Interviewer: The target is 3-oxoacyl-[acyl-carrier-protein] reductase: MSDSASPTARIAIVTGAAQGLGLAIALRLADDGLDVAVNDIESKSQQLAKVASDVQAKGRRALAVPADVSREEQVVGMIATVVKTLGGVDVMVANAGIAIYKPFLETSLEDWQRITSINLQGVVLCYKYAALQMVKQGRGGRIIGACSSAGKKGSANLSAYSATKFAIRGVTQSAALELGPHKITVNAYAPGFILTDLAYHPDDKTNGLRPGTTMKKLLGYRPDAPEGEPEVVASVVSYLAKPEAHFVTGQSINIDGGIVFD

The starting binder is a nanobody: QVQLVESGGGLVQAGGSLRLSCAASGFTIEYMDPYWYRQAPGKEREWVAAIDSKDGETRYADSVKGRFTISRDNAKNTVYLQMNSLKPEDTAVYYCNVEGDDPIGGDLEYWGQGTQVTVSA

Modelled complex:
């Protein structure tokens, strides 16, 4: 007797997936049983193909889609390619973003335009075009954006970055209210200090300091600020992507070991 | 005082060579991934070359493969682009970029102001 009527796997897009949090999220969603399209910019297409291969090694379908999320036509094209190849979009993780560390008085208009185009406009485009596809599909969805603890409390030398991350909270709340009738939730994750590659500054080892010490100083954190591994962020994204998370929407969830409370 | 400053651009005959330099100040490039991009007049900025900081592997756009070499000197906090067998099609402003997997999320990135390379026929 056939027992082959397995549900069609849900399909996720993860932007900024070539490294760091995006990579961890993509791999976790594959472990959760989703088929995963991974996105990053063209210059990272080789690393992105490797991530797609790692998703495939977990027994899932994968697709590498190079695209610049700040370009509307490229976001539209990315979603069309995912729909054509994997059959739809059920989860959008708008993770792509950049950071710029500069004193406020030294942050140029070009810097502001650059970070805004990616961290705010790029996330908005991913929200919008994923939601349009999810509405067309008629089966709900999950939209998850990238905030930060710097989107909850401003920090010196992060004015442009903080501005974009504060703005994500507003967009997330507004989109959540409008998309709720379509059974689409919209949330964000707000990480604190995460042990990514740059957290392992060479001066820490040379000076007999714990990993993260130099970067915490550069970023204005206390020396004893909590650290997290990328996987702790991925685990929250995994929950938010689940069908049972349907009652969590409009939230920007702190994942920071207690740096900021709201 | 975080800066990337490119140098070494100029006018060169087709078939010639140039070496671009990109000096970083205010941060250490050793654990960051260096990139070179270029932008010809009226065209979008395009990727040219990269180094993966984790394993030192270099990558190149098809249009420059075999002619350009990206390298770095961590002691001098500097990235290089050796450009050989230059063609008029290589005429562009060349930009240095570095990025790293940032602990507060996203990609920490810095860009230089660019240096003009002009290849005469």
């Amino acid at each position: 007797m056939s027992d082959s009527a397995s549900p069609t796997a849900r399909i996720a897009i993860v932007t900024g997936a070539a490294q760091g949090l995006g990579l961890a999220i993509a791999l976790r969603l594959a472990d959760d049983g989703l088929d995963v399209a991974v996105n990053d910019i063209e210059s990272k297409s080789q690393q992105l193909a490797k991530v797609a291969s790692d998703v495939q090694a977990k027994g899932r379908r994968a697709l590498a889609v190079p695209a610049d999320v700040s370009r509307e036509e490229q976001v539209v094209g990315m979603i069309a390619t995912v729909v054509k190849t994997l059959g739809g979009v059920d989860v959008m993780v708008a993770n792509a973003g950049i950071a710029i560390y500069k004193p406020f008085l030294e942050t140029s208009l070009e810097d502001w335009q650059r970070i805004t185009s990616i961290n705010l406009q790029g996330v908005v485009l991913c929200y919008k075009y994923a939601a349009l596809q999810m509405v067309k599909q008629g089966r709900g969805g999950r939209i998850i954006g990238a905030c930060s603890s710097a989107g909850k409390k401003g920090s010196a030398n992060l004015s442009a970055y903080s501005a974009t991350k504060f703005a994500i909270r507003g967009v997330t709340q507004s989109a959540a209210l409008e998309l709720g009738p379509h059974k689409i939730t919209v949330n964000a994750y707000a990480p604190g200090f995460i042990l990514t590659d740059l957290a392992y500054h060479p001066d820490d080892k040379t000076n007999g300091l714990r990993p993260g010490t130099t970067m915490k100083k550069l970023l204005g954190y206390r020396p004893d600020a909590p650290e997290g591994e990328p996987e702790v962020v991925a685990s929250v994204v995994s929950y938010l992507a689940k069908p049972e998370a349907h009652f969590v929407t409009g939230q920007s969830i702190n994942i920071d070991g207690g740096i900021v409370f709201d | 005082q975080v800066q990337l400053v490119e140098s070494g651009g100029g006018l060169v005959q087709a078939g010639g060579s140039l070496r671009l330099s990109c000096a970083a100040s205010g941060f250490t490039i050793e654990y960051m991934d260096p990139y070179w991009y270029r932008q010809a007049p009226g065209k979008e900025r395009e990727w040219v070359a990269a180094i993966d900081s984790k394993d030192g592997e270099t990558r190149y756009a098809d249009s420059v493969k075999g002619r350009f070499t990206i390298s770095r000197d961590n002691a001098k906090n500097t990235v290089y682009l050796q450009m050989n067998s230059l063609k008029p099609e290589d005429t562009a402003v060349y930009y240095c970029n570095v990025e790293g997997d940032d602990p507060i999320g996203g990609d920490l990135e810095y860009w230089g102001q660019g240096t003009q390379v002009t290849v005469s026929a």

Designer: All structures and outcomes here come from computation, not from measurement.

Interviewer: With that nanobody as the template, what does D33P/E99M/D107N do?

Designer: It is predicted to bind far worse. In the binder's CDR3 loop, Glu99 and Asp107 both form salt bridges with target Lys44. Met99 only rests against that lysine, while Asn107 hydrogen-bonds to it but lets go of target Gln19 and Ala99. Binder Pro33 makes no stable contact, and the nanobody shifts. Losing both charges may matter, though the proline could contribute.

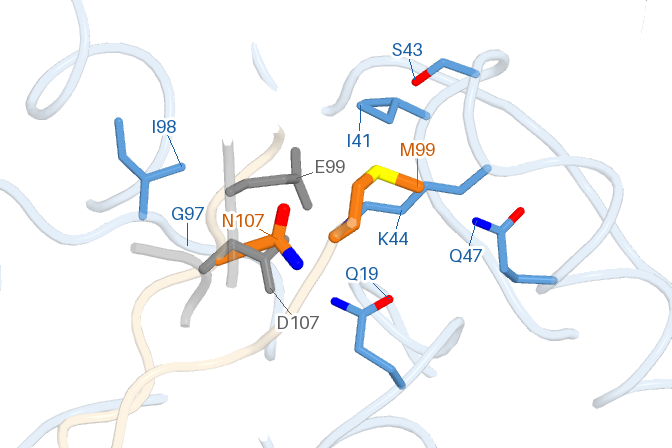
D107N and E99M, with old side chains in gray and new ones in orange, near target Gln19, Lys44 and Gly97 in blue. These views use one predicted model apiece and draw its polar contacts as dashes; only those that persist from model to model count as bonds in the text.

Interviewer: What about G100I/Y110M?

Designer: That pair is expected to reduce affinity sharply. Binder Ile100 reaches target Leu198, and Met110 gives up a faint touch on target Tyr101. Nearby, binder Asp101 loses its backbone hydrogen bond to target Leu198, and binder Asp102 its bond to target Tyr101. A side chain replacing glycine may distort the loop.

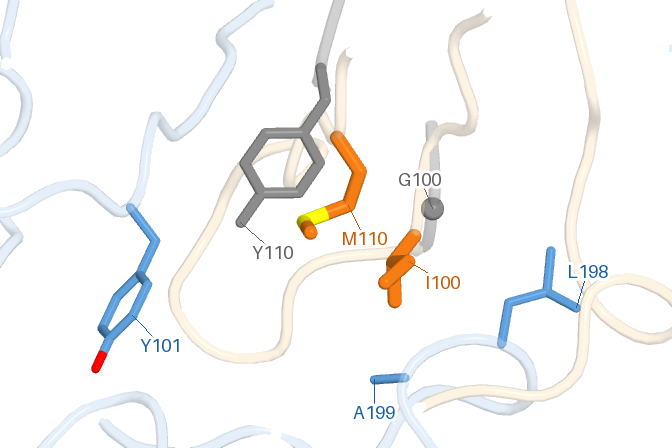
G100I and Y110M with target Tyr101, Leu198 and Ala199.

Interviewer: And G100Q/L108F/E109F?

Designer: It comes out far behind in the prediction. In the template, binder Leu108 lies against target Ala99, Tyr101 and Leu198, and binder Glu109 pairs with target Arg114. The swaps add bulk and remove that charge, but the design cannot be placed reliably, so its new contacts are unknown.

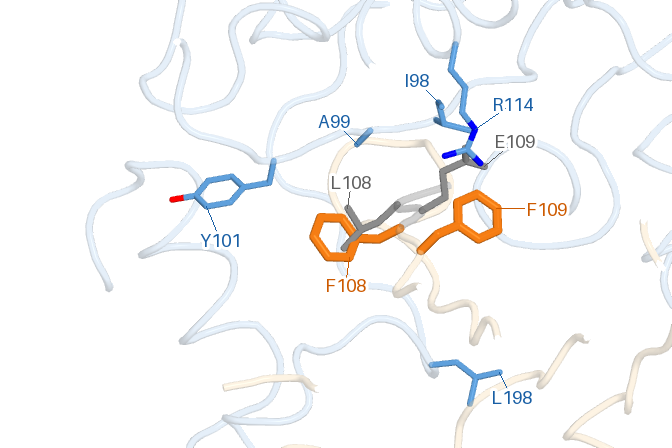
L108F and E109F with target Ile98, Tyr101, Arg114 and Leu198.

Interviewer: How does I104L/L108F/E109Q fare?

Designer: It is predicted to bind much worse. Binder Ile104 normally sits among target Tyr101, Leu158, Tyr161, Leu219 and Tyr221. Leucine keeps the hydrophobic character suited to that pocket, whereas glutamine at binder position 109 cannot form a salt bridge. With no dependable placement, no single swap can be blamed.

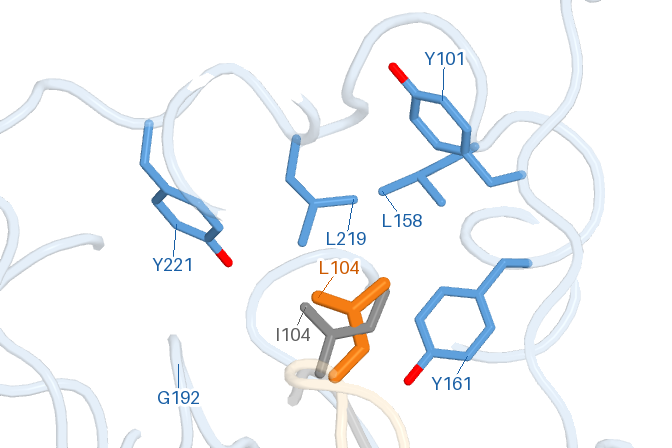
I104L among target Leu158, Tyr161, Leu219 and Tyr221.

Interviewer: What happens with D101S/D107L/E109R?

Designer: These swaps are expected to reduce affinity greatly. They remove three binder acids: Asp101, which bonds to the backbone of target Gly20, and the partners of target Lys44 and Arg114. Arginine at binder position 109 could also repel target Arg114. That is inference from the old contacts, since the new complex is too uncertain to read.

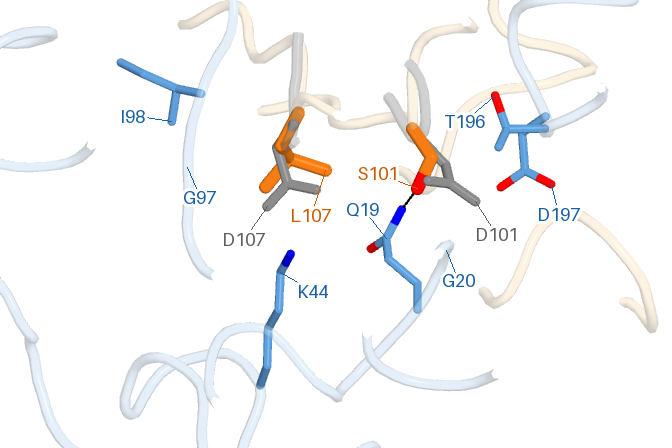
D101S and D107L near target Gln19, Gly20, Lys44 and Thr196.

Interviewer: And D102L/L108F?

Designer: The prediction puts it far behind. Binder Leu102 keeps the backbone bond to target Thr196 and meets target Leu198, but cannot make the aspartate's hydrogen bond to target Tyr101. Binder Phe108 loses the leucine's contact with target Ala99, and binder Ile104 parts from target Tyr101. The ring may fit poorly here, although its effect is not isolated.

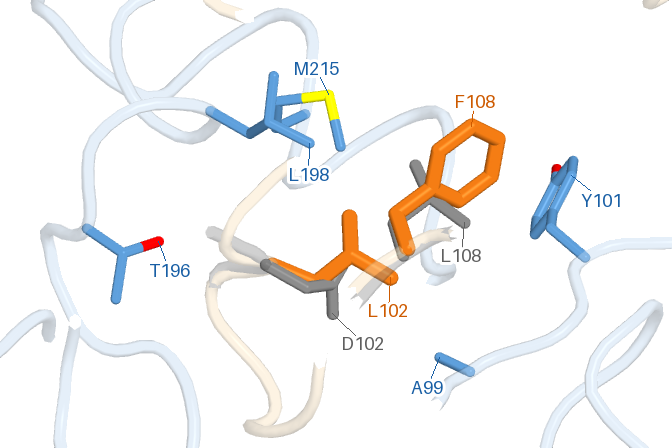
D102L and L108F with target Ala99, Tyr101, Thr196 and Leu198.

Interviewer: What comes of D52Q/G100L/I104L?

Designer: This design is predicted to bind far worse. Binder Gln52 settles against target Gln47, binder Leu100 reaches target Leu198 and Met215, and binder Leu104 holds only part of the pocket. As with isoleucine at position 100, binder Asp101 loses its backbone bond to target Leu198. That recurrence suggests glycine allows a loop shape worth more than the added packing.

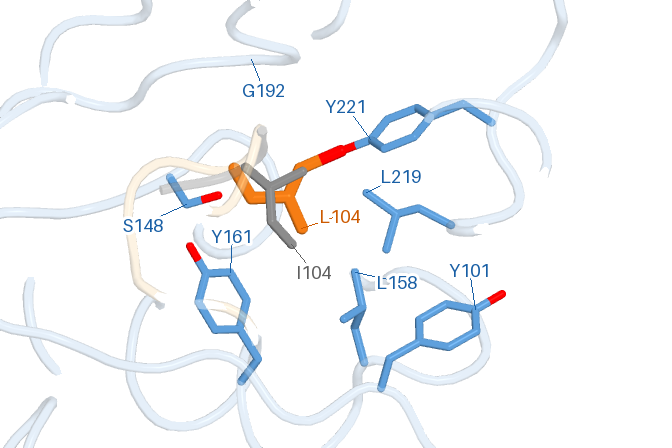
I104L with target Tyr101, Leu158, Tyr161 and Tyr221.

Interviewer: How about D102V/E109Y?

Designer: It is expected to reduce affinity substantially. Binder Tyr109 lies along target Ile98, Ile100 and Arg114 and keeps its backbone bond, but the salt bridge is gone. Binder Val102 trades the hydrogen bond with target Tyr101 for contact with target Ala99 and Leu198, while binder Ile104 and Leu108 both leave that tyrosine. Nonpolar contact apparently fails to cover these losses.

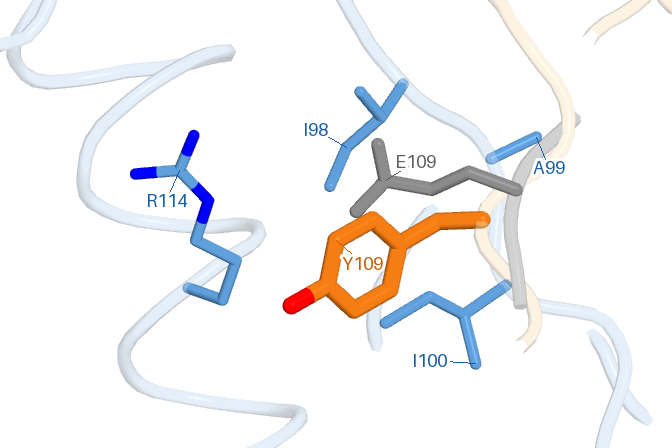
E109Y beside target Ile98, Ala99, Ile100 and Arg114.

Interviewer: What does E30I/Y31N do?

Designer: It comes out ahead in the prediction and becomes the template. In CDR1, binder Glu30 only grazes target Pro202, whereas Ile30 sits against it, a natural nonpolar pairing. Binder Asn31 exchanges the tyrosine's contact with target His201 and Pro202 for a hydrogen bond to the backbone of target Tyr200. Binder Thr28 picks up the vacated contacts. Either swap, or both, could supply the gain.

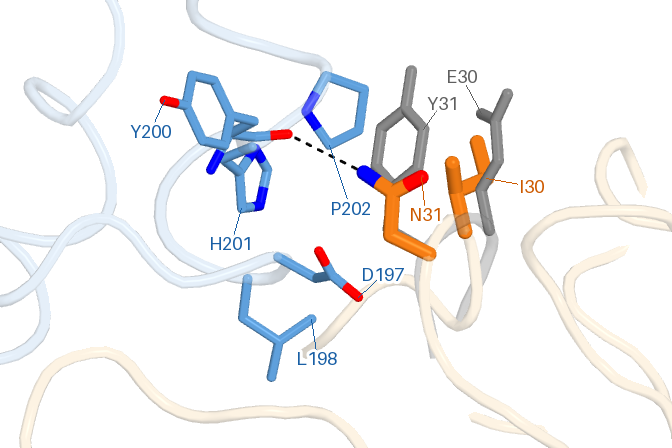
E30I and Y31N near target Tyr200, His201 and Pro202.

Interviewer: And E99Y/G100T on that template?

Designer: It is predicted to bind much worse. The swaps remove one salt bridge to target Lys44 and put a branched residue in place of the flexible binder glycine. Loop strain is plausible, but no trustworthy arrangement emerges to show it.

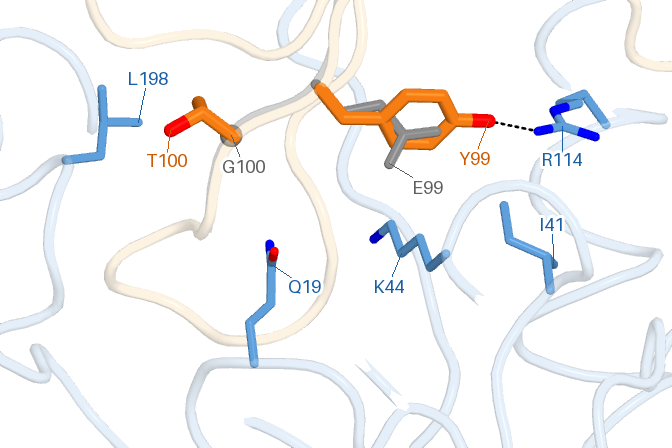
E99Y and G100T with target Gln19, Lys44 and Leu198.

Interviewer: Where does Y35I/D101Q/D107P land?

Designer: Far behind the template in the prediction. Binder Pro107 has neither the charge to pair with target Lys44 nor a backbone NH to donate, and the bonds to target Gln19 and Gly97 disappear. Binder Gln101 loses the hydrogen bonds to target Gly20 and Leu198, and binder Ile35 scarcely reaches target Ser43, where the tyrosine rests. The thinned polar network is a likely cause.

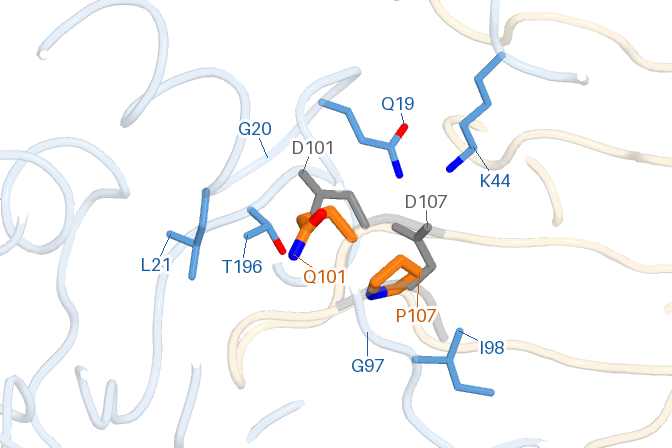
D101Q and D107P near target Gly20, Lys44, Gly97 and Thr196.

Interviewer: What about D102F/I104L/E109D?

Designer: Together they are expected to enhance affinity, and all three join the template. Binder Phe102 gives up a backbone bond to target Thr196 and nestles against target Ala99, Leu158, Tyr161 and Leu219. Binder Leu104 leaves target Leu158 but adds contact with target Gly192 and a backbone hydrogen bond to target Ser148. Binder Asp109, though shorter, keeps the salt bridge with target Arg114.

The ring may fill hydrophobic space that leucine and valine at position 102 do not reach, but the credit belongs to the combination. I104L also appears in two designs that fall far behind, so its companions evidently matter.

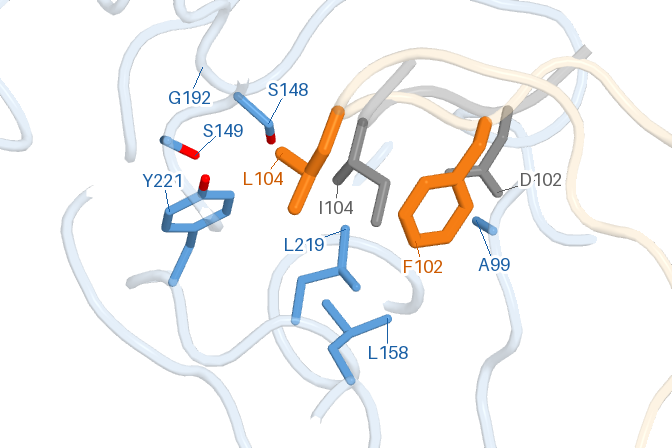
I104L and D102F among target Ala99, Ser148, Leu158 and Leu219.

Interviewer: How does Y35F/R59Y/L104Q compare?

Designer: It is predicted to bind about equally well, so the template stays. Binder Gln104 loses contact with target Gly192 and Leu219 and the bond to target Ser148, but hydrogen-bonds to target Tyr221. Binder Phe35 still rests on target Ser43. In CDR2, Tyr59 trades the arginine's bonds to target Ser43 and Gln47 for one to target Lys50, which also pairs with binder Asp55. Gains and losses may cancel.

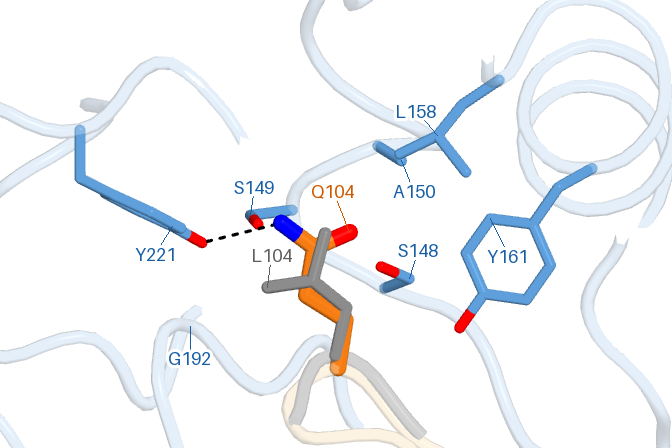
L104Q with target Ser148, Tyr161, Gly192 and Tyr221.

Interviewer: And E99L/D107E?

Designer: Expected affinity is essentially unchanged, and neither swap is kept. Binder Leu99 loses its salt bridge and hardly meets the target, but binder Glu107 retains the bridge to target Lys44 and the backbone bonds to target Gly97 and Ala99. One acid facing that lysine may be enough, which fits the poor prediction when both are removed.

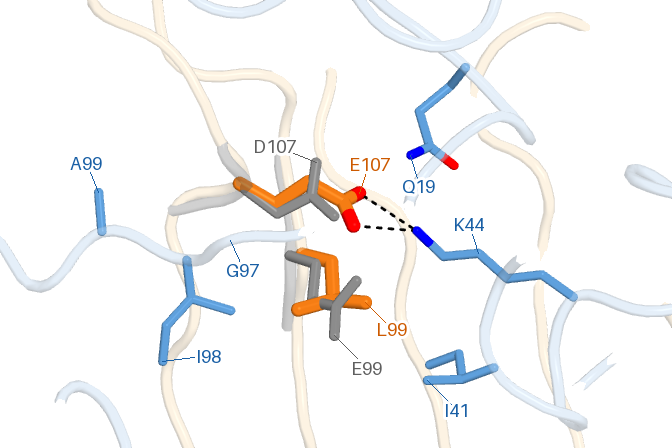
D107E and E99L near target Gln19, Lys44, Gly97 and Ala99.

Interviewer: What is the effect of I30K/E57D/D101Y?

Designer: The design is predicted to bind far worse. Binder Lys30 loses the isoleucine's contact with target Pro202, and the shorter binder Asp57 no longer bonds to target Gln46. Binder Tyr101 spreads over target Gln19, Gly20 and Leu21 but forfeits the backbone bond to target Leu198, while binder Pro103 and Leu104 both leave target Leu219. The ring may displace the loop, though each swap costs a contact.

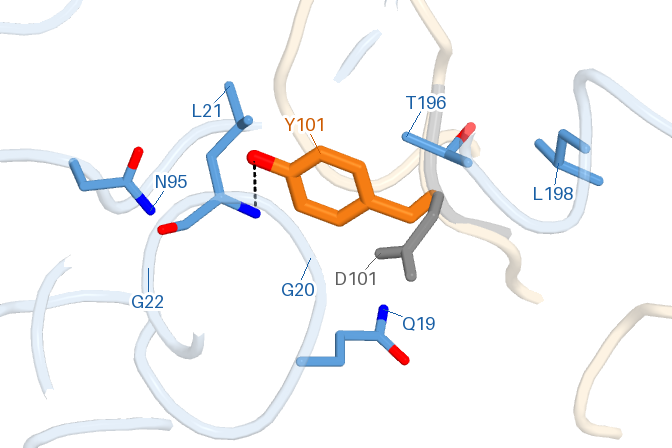
D101Y beside target Gln19, Gly20, Leu21 and Thr196.

Interviewer: And R59Q/Y110I?

Designer: It comes out level in the prediction, leaving the template unchanged. Binder Gln59 replaces the arginine's hydrogen bonds with others, to target Ser45 and the backbones of target Glu42 and Gln46. Binder Ile110 loses the tyrosine's hold on target Tyr101 and Lys102, while binder Asp55 gains a salt bridge to target Lys50. These contacts seem open to exchange.

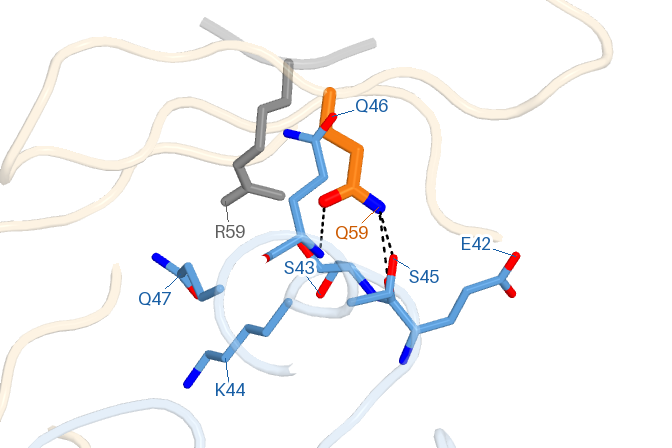
R59Q with target Glu42, Ser43, Ser45 and Gln46.

Interviewer: Which design is best overall?

Designer: The one carrying E30I/Y31N/D102F/I104L/E109D. It is predicted to bind far better than the start, with a confidently modelled interface: QVQLVESGGGLVQAGGSLRLSCAASGFTIINMDPYWYRQAPGKEREWVAAIDSKDGETRYADSVKGRFTISRDNAKNTVYLQMNSLKPEDTAVYYCNVEGDFPLGGDLDYWGQGTQVTVSA

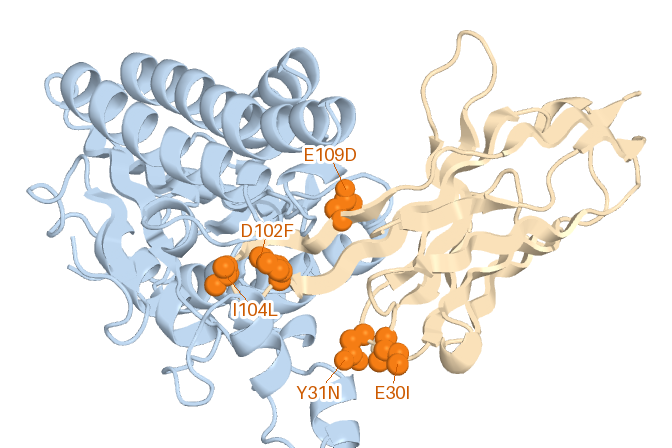
The whole final complex, with the target in pale blue, the binder in pale orange and side chains that differ from the start as orange spheres.

Interviewer: What does this target want from a binder?

Designer: The predictions favor a CDR3 with a hydrophobic tip held by polar anchors, although every design changes several residues, so single-position preferences are inferences. Binder Phe102, Pro103 and Leu104 fill the region around target Leu158, Tyr161, Phe193 and Leu219, with glutamine tolerated at 104 in one combination. Acids at binder positions 107 and 109 face target Lys44 and Arg114, and either aspartate or glutamate appears to serve. In CDR1, Ile30 and Asn31 together suit the target stretch from Tyr200 to Pro202.

Binder positions 59 and 110 look more forgiving, as does 99 while 107 stays acidic. The predictions favor keeping binder Gly100, Asp101 and Leu108. They argue against adding a side chain at 100, replacing the aspartate at 101, placing phenylalanine at 108, or removing the negative charge at 107 or 109.